Binder variants against a protein-tyrosine-phosphatase

The target was a protein-tyrosine-phosphatase with the sequence: MFEIAAVPLERGTLGVAPLPGHESSLATDVETIRDWGAAAVVSMTPTEEMQRLGAQDLPIALDAAGIIWHALPITDFGAPQAASDAQWANLSRALHAELDAGRKVLLHCRGGRGRSGMVALRLMVERGVDPASALAELRTLRPGAVETEAQLAWATAGVP

The starting minibinder had the sequence: QRYADMSAEEKRAFFRERFGGRLPSEEEIEEAVEEIAEEIAEIIAEENSEELAAQYAGDDPDETLEEKIERHIRVDVLLYIALLQQ

This is the structural model for those sequences.
């Protein structure tokens, strides 16, 4: 079942979810995302993984629903590599702008735990949330969030 | 108080006492992870607690429950260590 774990911030809301269209129809899951009120969706699943799991049409469906789509492809159980630093700088600036405006940003990977939990933790830390408190809250809202040492290390490197 | 019920601050105090306020070795980390995970697995089994087991979710179908618990606890310990070096 496709469900969004909502993580409220002082301004805006993060959502963490599994891959839309993987466990239920893509159309149904995009309707859930729209009804939740997502201004933007970030996909950590690479294009090849999306195709393999039957979700290749997610960007088209989001566009049709008026929702901004961003790609941040990350290998399963992995973290962004140093080569992605510029991409993250640009993306995080856009995501923080959405959150500052009080809007909702959905983060997803395949299972909604490792890669998306890592990115959620990174954004929370960049916004000044204490890392231990952020991880505890995130894991309460999405059990198993942040799966590997590399994911924790990347997320906590965002501490100002 | 059992580990599974600890807040973030309580976990920090727990690890501080467990490691004597020092930076633990890799061996001390693994020993703590195994010890905590065994305790949680025993509680889950004794209480038949699906609720507690659900806290240790993971996507790898080949992981046992105890392995999922160990992975979760290892991230907790590594966060404590990272904050200690802050």

All structures and outcomes described here are computational predictions, and none was tested experimentally.

Round 1 combined A8L in the binder's first helix with H72W in its fourth. A8 had rested against target A132, while H72 had lain along target R139 and hydrogen-bonded to it. Predicted affinity decreased sharply. The variant could not be placed reliably on the target. Either larger side chain may have crowded the interface, and the starting design remained the baseline.

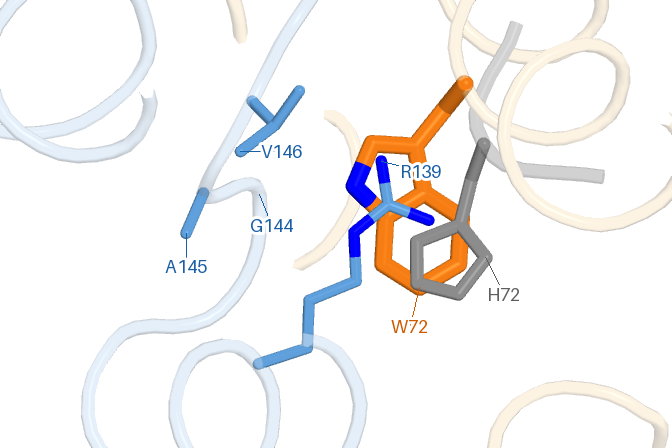
H72W near target R139 and G144, with the old side chain in gray, the new one in orange and target residues in blue. These views use one predicted model apiece and draw its polar contacts as dashes; the text goes by what most predictions agree on, which may be fewer bonds.

Round 2 paired A8P, at the contact with target A132, with V75A in helix 4, where the valine had touched target R139 and L152. Predicted affinity was essentially unchanged, and neither mutation was kept. P8 reached target A136 as well as A132, whereas A75 only grazed L135, R139 and L152. Among other shifts, binder R74 gained a salt bridge to target E149, so gains and losses may have cancelled.

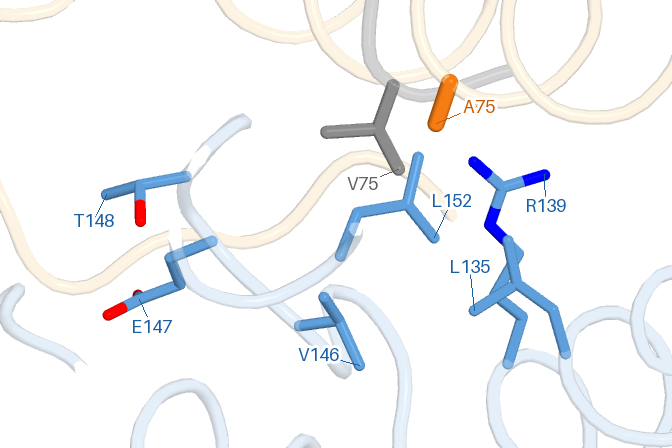
V75A among target L135, R139 and L152.

Round 3 introduced G58S and V75I. G58, in the loop before helix 4, had made only glancing contact with target R113 and E147, and V75 had sat against R139 and L152. The result was a large increase in predicted affinity, and this variant became the baseline. S58 stayed as peripheral as the glycine, but I75 added contacts with target E147 and T148. The extra methyl group of isoleucine plausibly filled the site better, although this round did not separate the two mutations.

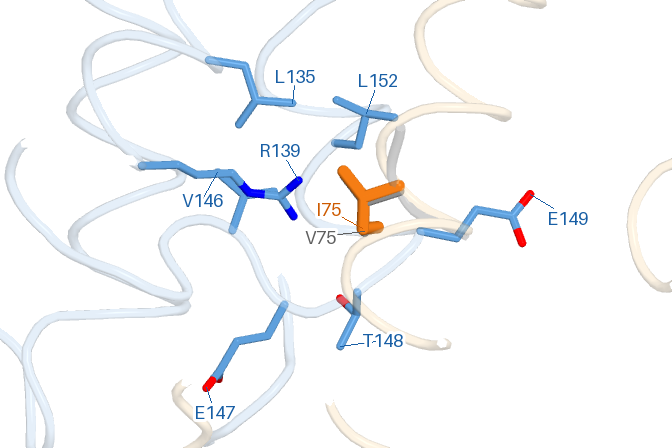
V75I with target R139, E147, T148 and L152.

In round 4, H72Y replaced the histidine bonded to target R139, and I75V shortened the isoleucine lying against R139, E147, T148 and L152. Predicted affinity decreased, so the baseline stood. Y72 kept the backbone hydrogen bond to R139 and touched target G144 but lacked the histidine's other hydrogen bond, while V75 no longer reached E147. Either loss could have been responsible.

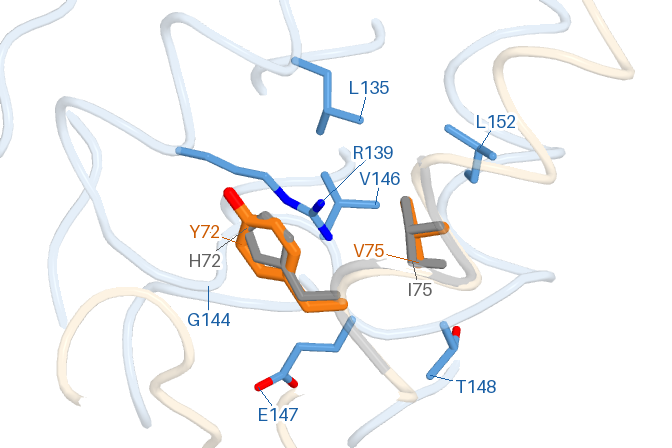
I75V and H72Y with target R139, G144, E147 and L152.

Round 5 tested A8R alone, at the alanine facing target A132. Predicted affinity fell steeply, and the mutation was dropped. R8 still touched A132 and added a salt bridge to target D130 and a hydrogen bond to S133, while binder L83 lost contact with target P131. The new polar contacts did not explain the result. Accommodating a long, charged side chain may have disturbed the nearby end of helix 4.

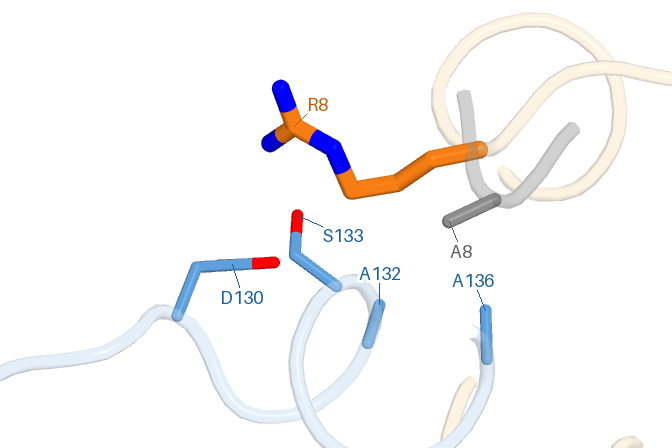
A8R beside target D130, A132 and S133.

Round 6 made S58I at the loop serine that had brushed target R113 and E147. A decrease in predicted affinity followed, and serine was retained. I58 packed against E147, but its binder neighbor A57 lost contact with target P143. A bulky, branched residue may have restricted a loop shape that glycine and serine both allowed.

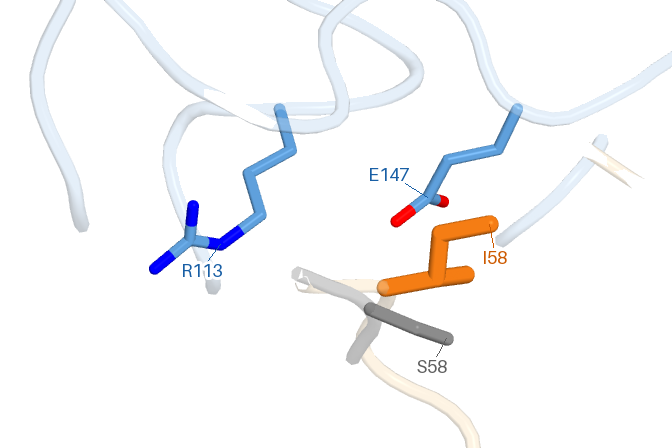
S58I near target R113 and E147.

Round 7 changed two helix 4 residues with H72E and L78W. H72 had bonded to target R139, and L78 had leaned on target E149. Predicted affinity decreased greatly, and both mutations were discarded. The binder shifted, with W78 against target L135 and L152, and binder A8 and A57 lost their contacts. E72 formed a salt bridge to R139 but also lay near the like charge of target E147. That repulsion or the bulk of tryptophan could have displaced the binder.

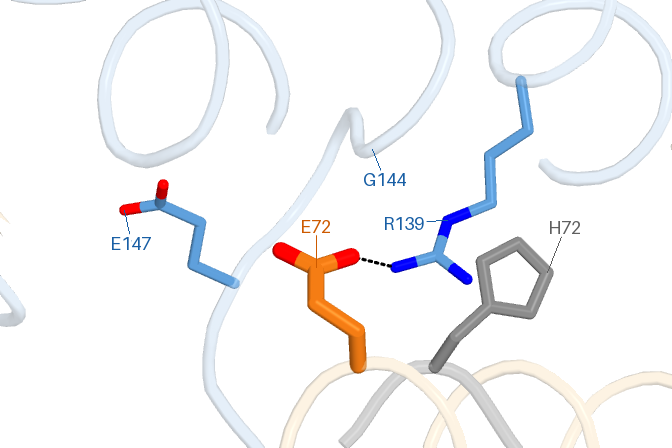
H72E with target R139, G144 and E147.

Round 8 applied I75H to the isoleucine seated among target R139, E147, T148 and L152. This single mutation caused a large decrease in predicted affinity and was not kept. No dependable bound arrangement emerged. A flat, polar ring probably could not substitute for an aliphatic side chain against L152 and the nonpolar parts of the surrounding residues.

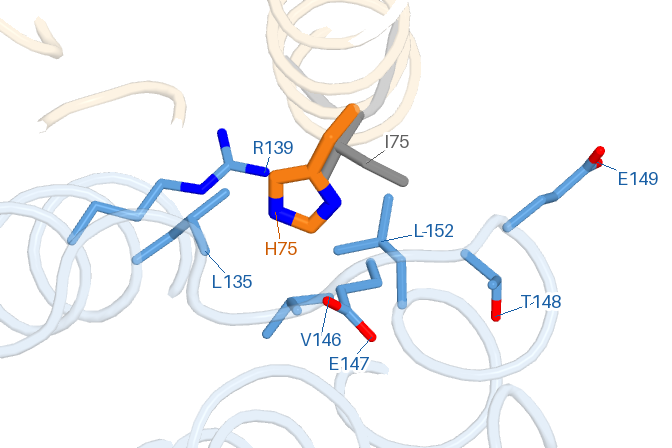
I75H laid onto the baseline pose, with target R139, E147, T148 and L152.

Round 9 examined H72Y by itself, again replacing the hydrogen-bonding partner of target R139. Predicted affinity held about level, and histidine stayed in the baseline. Y72 preserved both the packing and the backbone hydrogen bond with R139, suggesting that the histidine's other hydrogen bond was dispensable. The comparison also pointed to I75V as the likelier cause of the decrease in round 4.

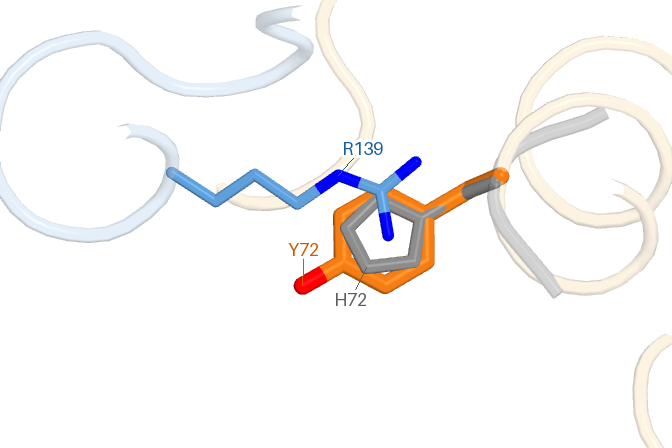
H72Y next to target R139.

Round 10 combined A57D with I75A. In the loop, A57 had touched target R113 and P143, while I75 had occupied the site between R139 and L152. Predicted affinity dropped far below that of the baseline, which was retained. The binder's placement was too uncertain to assign contacts. Loss of the isoleucine's packing would fit earlier rounds, but the new charge at position 57 may also have contributed.

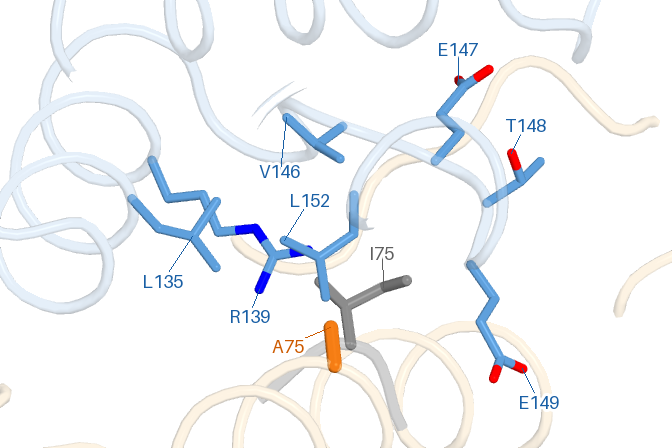
I75A among target R139, E147, T148 and L152.

Round 11 reversed a loop charge with D59R. D59 had formed a salt bridge to target R113 and backbone hydrogen bonds to R110 and E147, while sitting close to the negative charge of E147. There was a large decrease in predicted affinity, and aspartate was kept. R59 paired with the target's D76 and E147 and touched its F77, but lay near target R110 and R115 and no longer paired with R113. This arginine-rich patch appeared to favor an acidic partner.

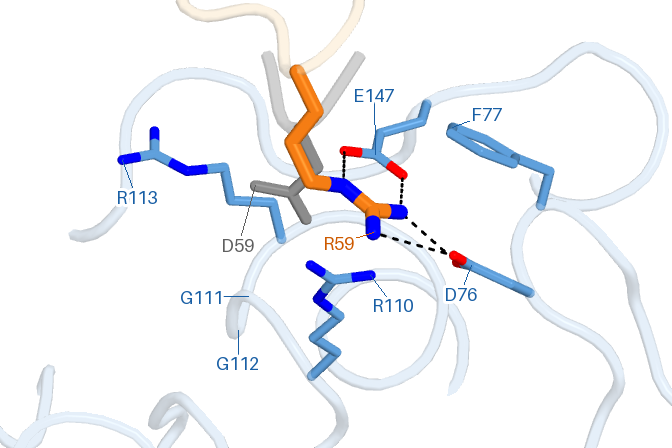
D59R with target D76, F77, R110, R113 and E147.

Round 12 introduced A82F near the end of helix 4, where the alanine had made no consistent contact with the target. Predicted affinity increased, and the mutation joined the baseline. F82 lay against target T156 and V159, and binder D59 and D60 also gained contact with target F77. The aromatic ring probably extended the interface to a nonpolar surface beyond the reach of alanine.

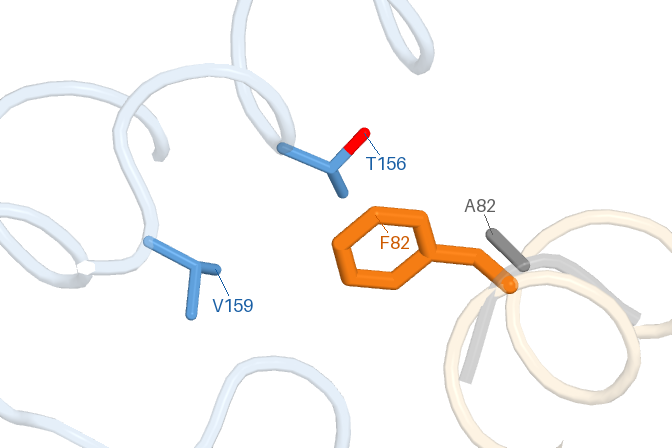
A82F with target T156 and V159.

Round 13 tested I75R with L79Q. In the new baseline, I75 had contacted target R139, T148 and L152, and L79, a helical turn away, had nestled among P131, A132, L135 and L152. The pair decreased predicted affinity and was set aside. The binder adopted a different pose, in which R75 had no stable partner and Q79 only skimmed target E149 and L152. Polar side chains likely suited this largely hydrophobic surface poorly, though their separate effects were unresolved.

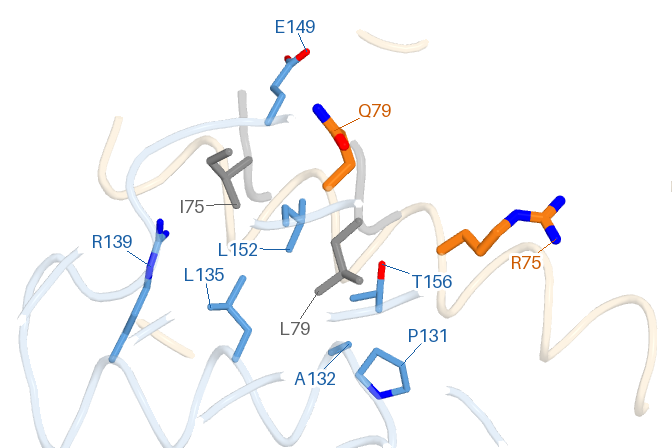
L79Q and I75R with target P131, A132, L135, R139 and L152.

Round 14 paired D60V in the loop with L78A in helix 4. D60 had touched target F77, and L78 had touched target E149. Predicted affinity rose, and both mutations were carried forward. V60 kept the F77 contact, now joined by binder P61 in place of D59. A78 made only slight contact with target E149 and L152, and binder I75 reached target V146. Valine may have matched the aromatic ring better than aspartate, or the smaller alanine may have let helix 4 settle differently.

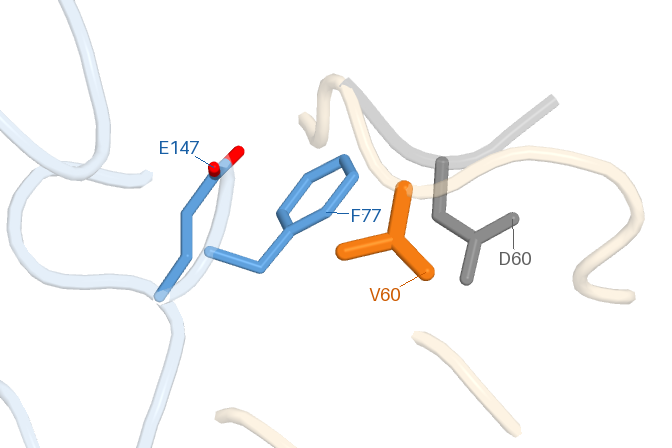
D60V near target F77 and E147.

Round 15 combined Q55F in helix 3 with H72E. Q55 had scarcely reached target P143 and G144, and H72 had packed against and hydrogen-bonded to R139. Predicted affinity decreased sharply, leaving the baseline unchanged. F55 lay on target R139 and P143, while E72 touched R139 without a hydrogen bond. The binder loop also lost the D59 backbone bond to target E147 and the P61 contact with F77. Both variants containing H72E fared poorly, which cast suspicion on glutamate, but it was never tested alone.

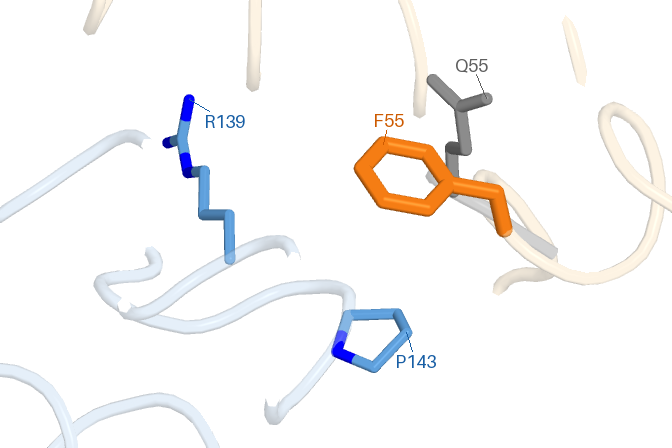
Q55F beside target R139 and P143.

The best design overall came from round 14 and carried G58S, D60V, V75I, L78A and A82F. Its predicted affinity was far higher than that of the starting design, and its interface was modelled with confidence. Its sequence was: QRYADMSAEEKRAFFRERFGGRLPSEEEIEEAVEEIAEEIAEIIAEENSEELAAQYASDVPDETLEEKIERHIRIDVALYIFLLQQ

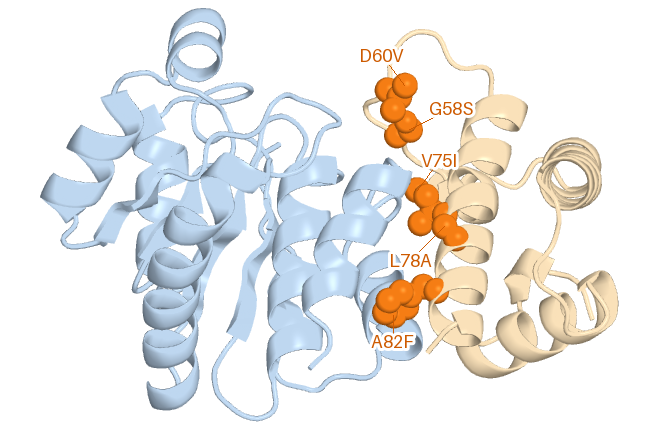
The final complex, with the target in pale blue, the binder in pale orange and side chains that differ from the start as orange spheres.

Overall, the predictions favored a hydrophobic face on binder helix 4, with isoleucine at 75 against target V146, E147, T148 and L152, leucine at 79 against P131, A132, L135 and L152, and phenylalanine at 82 against T156 and V159. Beside this face, target R139 was engaged by a salt bridge from binder D76 and by a ring at position 72, either histidine or tyrosine. In the binder loop, they favored a small residue at 58 and an acidic one at 59 facing target R113. Valine at 60, against target F77, was favored together with alanine at 78.

The predictions argued against arginine at binder positions 8 or 59, despite the new salt bridges, and against isoleucine at 58 or histidine at 75. Less certainly, because the mutations came in pairs, they also disfavored shortening I75, placing arginine at 75 or glutamine at 79, and putting glutamate or tryptophan at 72.